# An antibody Fv against a RidA family protein

A loop tryptophan marks the site on this RidA family protein, which also takes in a strand edge, a helix face and several acidic side chains. All structures and binding outcomes described here come from computation, not experiment.

Target sequence: MMERYDVGPRMSEMTVHNKVAYLSGQIPEDTSQDITGQTRQVLAEIDKLLALVASDRQHVLRAEVFLADIADFDGMNKAWDEWVVEGATPARATFEAKLAHAEWKVEIVITAAVP

Starting Fv: VH: QVQLPESGPRLVKPSETLSLTCSVSGESISSSRVIWTWIRQHPGKGLEWIGNILSNGFTLYSPSLKTRLTISIDTSKNQFYLRLNSATAADTAVYYCAREGLEPVEGIYKHYGVGVWGQGTTVTVSS VL: DIVMTQSPLSLPVTPGEPASISCRSSQSLARYNRNTKLDWYLQKPGQSPQLLIYLVSNRLSGVPDRFSGSGSGTYFTLKISRVEAEDVGVYYCMQSMYPSYTFGQGTKVEIK

The two are predicted to dock like this:
Amino acid sequence: MMERYDVGPRMSEMTVHNKVAYLSGQIPEDTSQDITGQTRQVLAEIDKLLALVASDRQHVLRAEVFLADIADFDGMNKAWDEWVVEGATPARATFEAKLAHAEWKVEIVITAAVP
Amino acid sequence: QVQLPESGPRLVKPSETLSLTCSVSGESISSSRVIWTWIRQHPGKGLEWIGNILSNGFTLYSPSLKTRLTISIDTSKNQFYLRLNSATAADTAVYYCAREGLEPVEGIYKHYGVGVWGQGTTVTVSS
Amino acid sequence: DIVMTQSPLSLPVTPGEPASISCRSSQSLARYNRNTKLDWYLQKPGQSPQLLIYLVSNRLSGVPDRFSGSGSGTYFTLKISRVEAEDVGVYYCMQSMYPSYTFGQGTKVEIK
Repeated sequence: MMERYDVGPRMSEMTVHNKVAYLSGQIPEDTSQDITGQTRQVLAEIDKLLALVASDRQHVLRAEVFLADIADFDGMNKAWDEWVVEGATPARATFEAKLAHAEWKVEIVITAAVP
Repeated sequence: QVQLPESGPRLVKPSETLSLTCSVSGESISSSRVIWTWIRQHPGKGLEWIGNILSNGFTLYSPSLKTRLTISIDTSKNQFYLRLNSATAADTAVYYCAREGLEPVEGIYKHYGVGVWGQGTTVTVSS
Repeated sequence: DIVMTQSPLSLPVTPGEPASISCRSSQSLARYNRNTKLDWYLQKPGQSPQLLIYLVSNRLSGVPDRFSGSGSGTYFTLKISRVEAEDVGVYYCMQSMYPSYTFGQGTKVEIK
């Protein structure tokens, strides 16, 4: 059964199929914060979405991190390292990309298992 | 029918901890896609959201209460709890527990409002 | 915090006449590619609040079709096409787009 969460006219916030959750790109709400603060907001929203389907950060399979400026890599990792669970880190890739809004420093795309 | 009776002391002394229990019946508190919520109603100020908890223990708190606030869940008792430390007269209110759920239609889950409310319990903070 | 401002705060009505309540947010509730989480509640005298409208315009099952919601951005409206005596109480809008989630101050609807 395919499940869709917060379906809008152009996209859904999250979809689930065959016990895999696919999150839309998560972005910071308070863009006045530095890269570490923006990353913490994004990770908190990811936690909330995963909890809705009885998943959590230990079940993240794939993480794609997009930075507006690759020089922010260490600042992003400060928040990331606080968030991940030892022994249950996801398959992660980090890229530099021009994001859809200039004020966003980070966007994260998550794929996770649903237990 | 889901029911959410609140229980706890009706009178709390200033500086002490306000503690309330929501006992959930008619549904497992472990249900996924359900957000368990505390809301209070002040005389003359209306409704104030306090915070949420999900069955896996994830919480979200009102920033103004965050430093004094703990919301917890006990799935074996089918209950969730509110603890508010260092109570003051400003914490006098009717306290509601509530259920906010995602309503599926053919595999589509929409976030929607707080659909089930307890009857409310009045807590007075006074010497 | 997002402040939700309701108008009017008191609304005396004659049964059978229409009623309109507005709710204005201190910042836009439109979020990139997201539904707007703006809800309406009624608290009848002596009762707990009850949900009427969610996501701006969706009536909860069992809510009469004389209730309708509309709006976008910073301005939202609840309309009652023909007020009935059972509609008296305090109406609240609520946003749950951004923590802290916040309610309007309430609109008391009463029979004049």

Numbering is sequential along each chain, not by an antibody scheme. Binder residues carry the prefix VH or VL, and unprefixed residues belong to the target. Each step is made from, and compared with, the best design so far.

## The strand edge and its surroundings

Step 1 combines VH R33K/Y109R with VL R31M. VH R33 forms a salt bridge with E3 and contacts Y5 and L52, VH Y109 lies along E3 to D6, and VL R31 pairs with E29. Predicted binding is far weaker. No reliable pose emerges, so the loss cannot be traced to particular contacts.

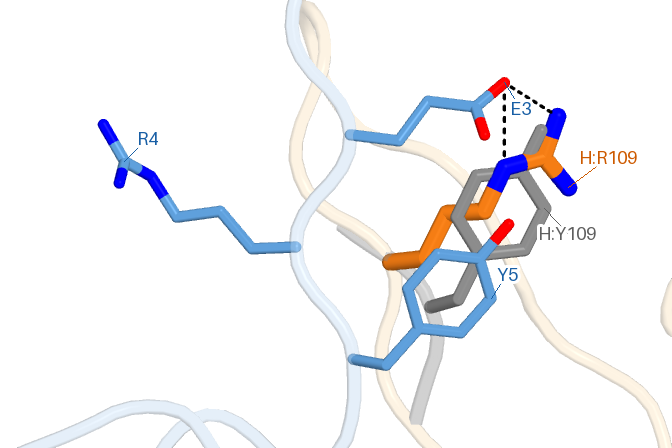
VH Y109R near E3, R4 and Y5, with the old side chain gray, the new one orange and target residues blue. The close-ups each come from a single predicted structure, whose polar contacts are dashed; a bond that most other predictions lack is treated as absent in the text.

Step 2 makes VH Y109I/H111R, replacing the tyrosine that hydrogen bonds to E3 and a histidine that grazes D6. Predicted binding is about the same, and the starting design stays. VH I109 rests against E3, R4 and Y5 and keeps the backbone bond to R4, while VH R111 hardly reaches D6. The aromatic ring appears dispensable.

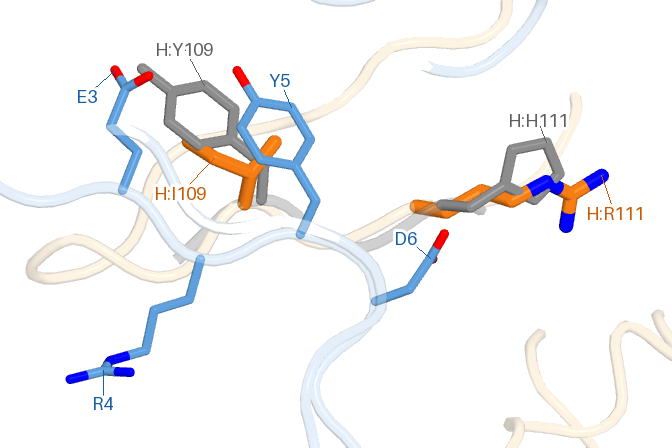
VH Y109I/H111R with target E3, R4, Y5 and D6.

Step 3 joins VH F58K to VL R31S/N33D. The phenylalanine covers D47, K48 and A51 on the helix, and the two VL residues meet E29 and M11, respectively. The variant is predicted to bind far worse and cannot be placed with confidence. A lysine beside K48 and the removal of the E29 salt bridge are both plausible costs.

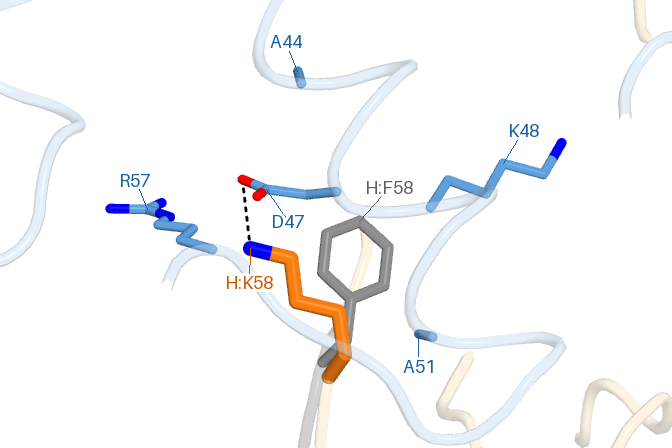
VH F58K with target D47, K48 and A51.

In step 4, VH G107L/I108Y alters a glycine that bonds to the R4 backbone and an isoleucine that touches V7. Predicted binding is weaker. The pose is uncertain, but bulkier side chains may disturb the pairing of CDR-H3 with the strand.

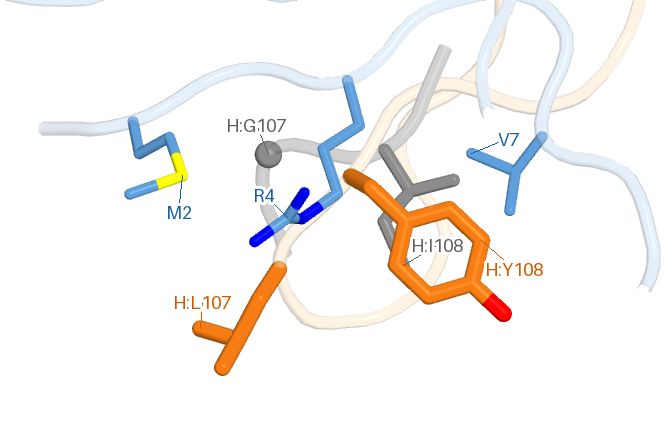
VH G107L/I108Y with target M2, R4 and V7.

Step 5 revisits VH Y109I on the strand, now with VL N33E/N35V, whose asparagines contact M11 and the V7 backbone, respectively. The variant is predicted to bind better, and all three mutations are carried forward. VL E33 gains a salt bridge with R10, VL V35 sits against D6, and VL Y32 adds contacts with I27 and E103. Since VH Y109I brings no evident gain in step 2, the VL pair is the likelier source, though neither mutation is tested alone.

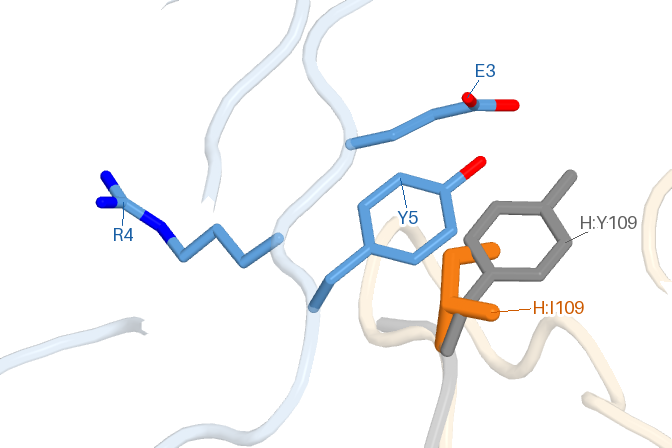
VH Y109I with target E3, R4 and Y5.

Step 6 tests VH I109V, where the isoleucine spans E3 to Y5, and VL Y98R, where the tyrosine leans on E29. Predicted binding is essentially unchanged, and neither is kept. VL R98 forms a salt bridge with E29, while VH V109 bonds to the strand backbone but packs only against Y5. Gains and losses may cancel.

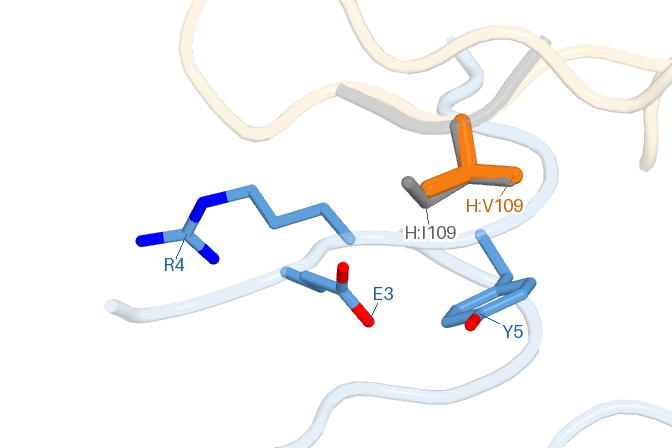
VH I109V with target E3, R4 and Y5.

## The helix face and the acidic loop residues

Step 7 is the single mutation VH L54Y, at a leucine lying against A51 and L52. Predicted binding is stronger, and the tyrosine is retained. It keeps both contacts and also reaches K48, suggesting that the larger ring covers the helix more fully.

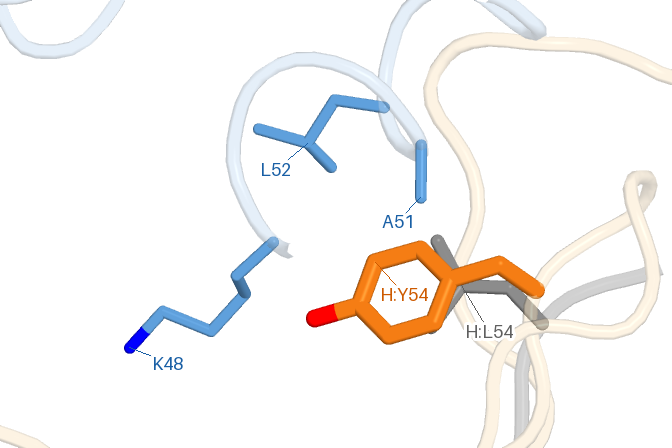
VH L54Y with target K48, A51 and L52.

Step 8 pairs VH H111R with VL P99T, at residues that only brush D6 and E29, respectively. The result is predicted to bind better and becomes the best design so far. VH R111 forms a salt bridge with D6, and VL T99 hydrogen bonds to E29 through both side chain and backbone, whereas proline has no donor to offer. VL R31 also gains a salt bridge with E45. The same VH arginine makes no bridge in step 2, so its value may depend on its neighbours.

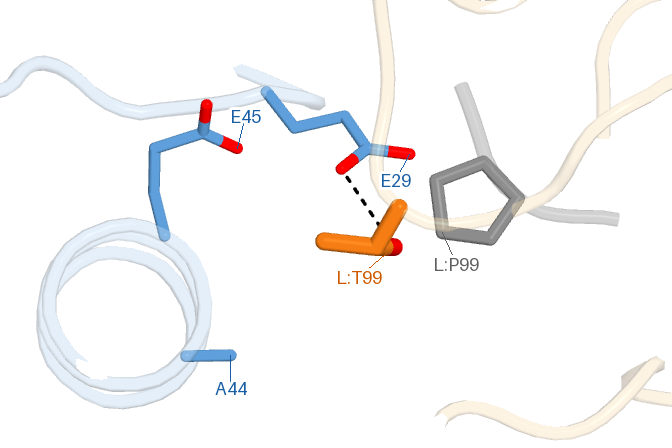
VL P99T with target E29, A44 and E45.

## The W104 patch, the helix and CDR-H3

Step 9 introduces VL Y32Q/K37Y. VL Y32 nestles among I27, H101, E103 and W104, hydrogen bonding to the last two, and VL K37 now pairs with D6. Predicted binding is far weaker. VL Q32 retains only W104, and although VL Y37 hydrogen bonds to D6, both salt bridges to that aspartate vanish. Lost packing and lost charge pairing probably both contribute.

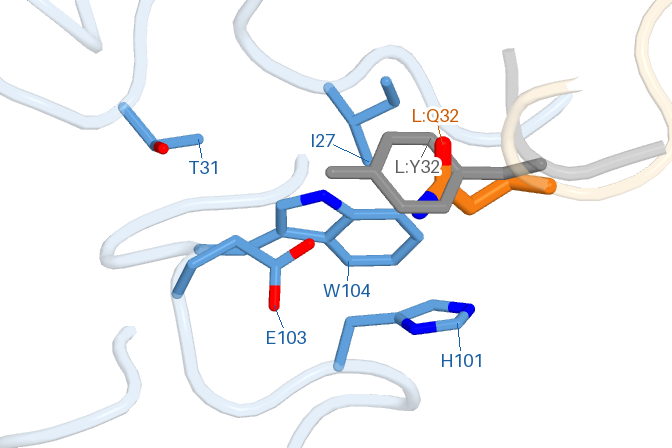
VL Y32Q with target I27, H101, E103 and W104.

Step 10, VH F58L, replaces the ring over D47, K48 and A51. The variant is predicted to bind about as well and is not adopted. Leucine touches the same three residues, which suggests that hydrophobic bulk suffices here.

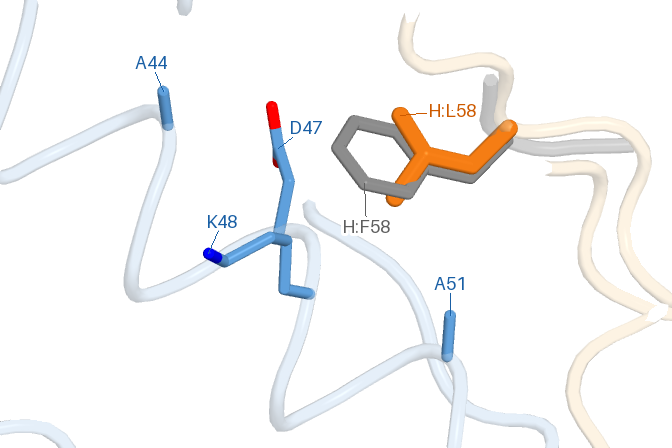
VH F58L with target D47, K48 and A51.

Step 11 combines VH R33P/Y54F with VL V35Y. VH R33 engages E3, Y5 and L52, VH Y54 at this stage covers A51 and L52, and VL V35 touches D6. The combination is predicted to bind worse. VH F54 preserves the helix contacts and VL Y35 adds V7, but VH P33 keeps only its packing with Y5. Losing the arginine is thus the most likely cause.

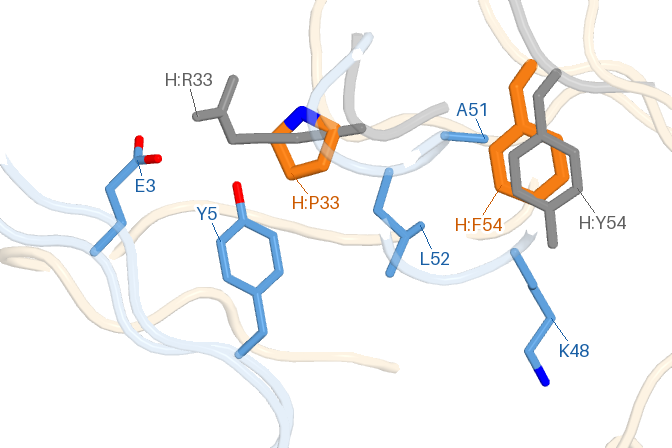
VH R33P/Y54F with target E3, Y5, A51 and L52.

In step 12, VH E103V changes a CDR-H3 glutamate that has no lasting contact with the target. Predicted binding holds level, and the mutation is left behind. The valine finds no partner either, consistent with a position outside the interface.

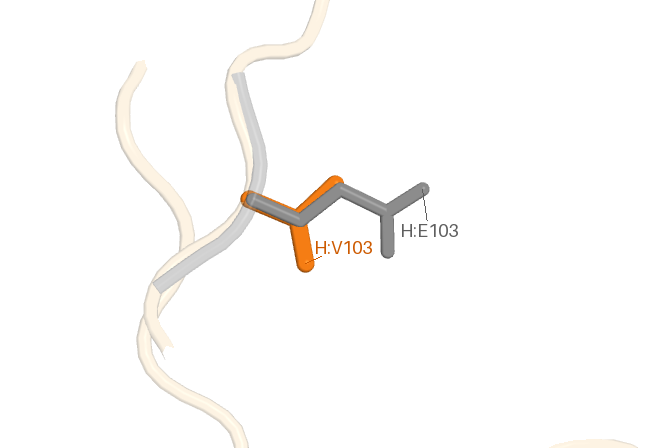
VH E103V, with no target residue near enough to draw.

Step 13 makes VH G107A with VL R31N/K37S. The glycine bonds to the R4 backbone, VL R31 to E45 and the I27 backbone, and VL K37 to D6. The variant is predicted to bind far worse. VH A107 keeps its backbone bond, whereas VL N31 scarcely meets I27 and VL S37 loses steady contact. This points toward the removal of two positive charges facing acidic residues.

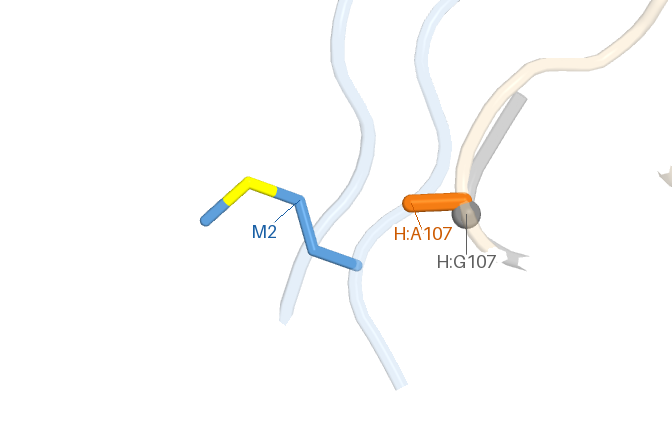
VH G107A with target M2.

## The CDR-H2 and CDR-L1 contacts

Step 14 tries VH N56I/F58L. Both original residues touch A51, with the asparagine also bonding to the S55 backbone and the phenylalanine covering D47 and K48. Predicted binding is similar, so the best design so far stands. VH I56 trades the hydrogen bond for contact with A54, apparently an even exchange, and VH L58 again stands in for the ring.

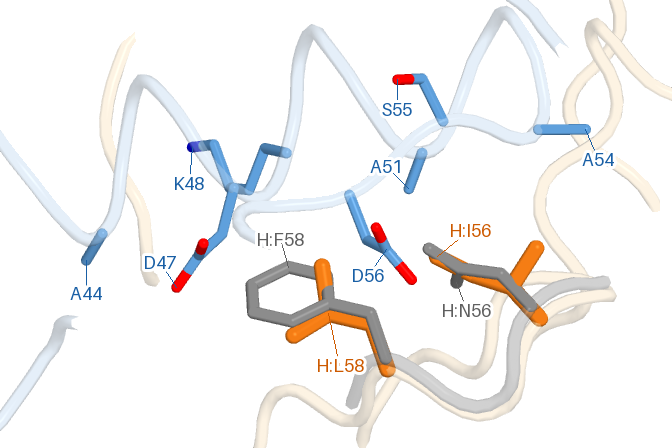
VH N56I/F58L with target D47, K48, A51, A54 and S55.

Step 15 brings together VH R33F and VL Y32F/R34A. VH R33 holds E3, Y5 and L52, and VL Y32 occupies the W104 patch. VL R34 pairs with E13, lies against M11 and I27, and hydrogen bonds to S24 and the G25 backbone. Predicted binding is weaker. VH F33 and VL A34 make only glancing contact, and VL F32 meets A100 and W104 without hydrogen bonds. Each mutation strips away polar interactions, so any of them could be responsible.

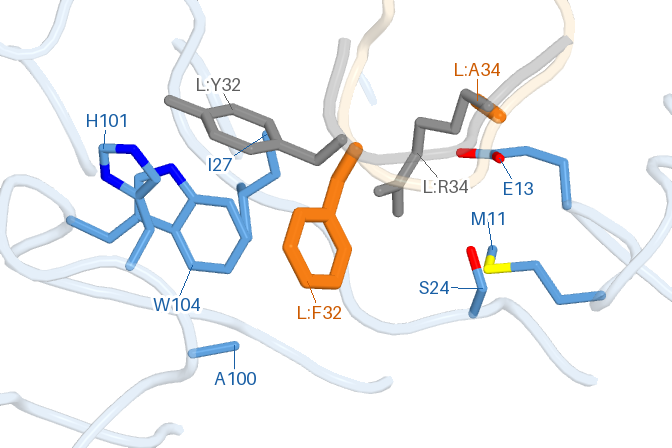
VL Y32F/R34A with target M11, E13, S24, I27, A100 and W104.

Step 16 applies VH Y54R and VL Y32H to the tyrosines on the helix and in the W104 patch. This variant is predicted to bind far worse. VH R54 touches A51 but not L52, and VL H32 keeps H101 and W104 but loses I27 and E103. A charge on the nonpolar helix surface and a smaller ring in the patch may both fit poorly.

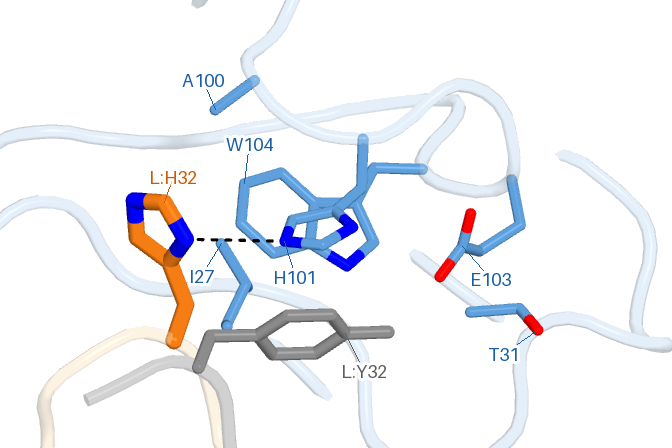
VL Y32H with target I27, H101, E103 and W104.

## The whole interface

The best design overall is that of step 8, carrying VH L54Y/Y109I/H111R and VL N33E/N35V/P99T. It is predicted to bind far better than the start, with a confidently modelled interface.

Final Fv: VH: QVQLPESGPRLVKPSETLSLTCSVSGESISSSRVIWTWIRQHPGKGLEWIGNIYSNGFTLYSPSLKTRLTISIDTSKNQFYLRLNSATAADTAVYYCAREGLEPVEGIIKRYGVGVWGQGTTVTVSS VL: DIVMTQSPLSLPVTPGEPASISCRSSQSLARYERVTKLDWYLQKPGQSPQLLIYLVSNRLSGVPDRFSGSGSGTYFTLKISRVEAEDVGVYYCMQSMYTSYTFGQGTKVEIK

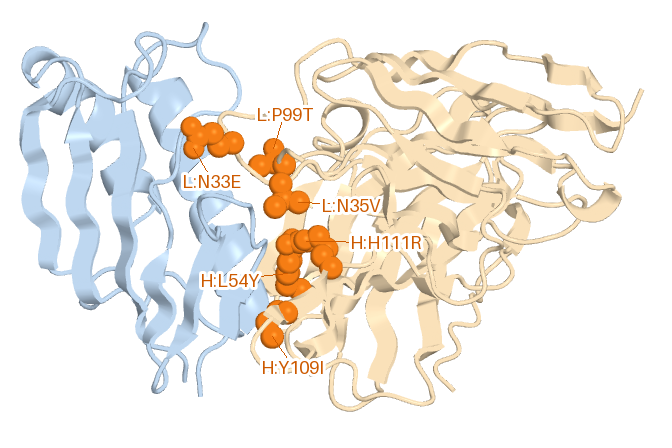
The final complex, with the target pale blue, the binder pale orange and side chains that differ from the start as orange spheres.

The predictions favor charges that complement the target: VH R33 for E3, VH R111 and VL K37 for D6, VL R34 for E13, VL R31 for E45, and VL E33 for R10. They also favor tyrosine at VL 32 in the W104 patch and a hydrogen bond donor such as threonine at VL 99 beside E29. These preferences are inferred from combined mutations, and only the gain from tyrosine at VH 54, over A51 and L52, is isolated.

Elsewhere the predictions allow some latitude, with phenylalanine or leucine at VH 58, and tyrosine, isoleucine or valine at VH 109, all three of which keep the backbone bond to R4. They disfavor designs that put positive charges at VH 54, 58 or 109, add bulk at VH 107 and 108, shrink VL Y32, or remove the basic side chains facing the target's acids.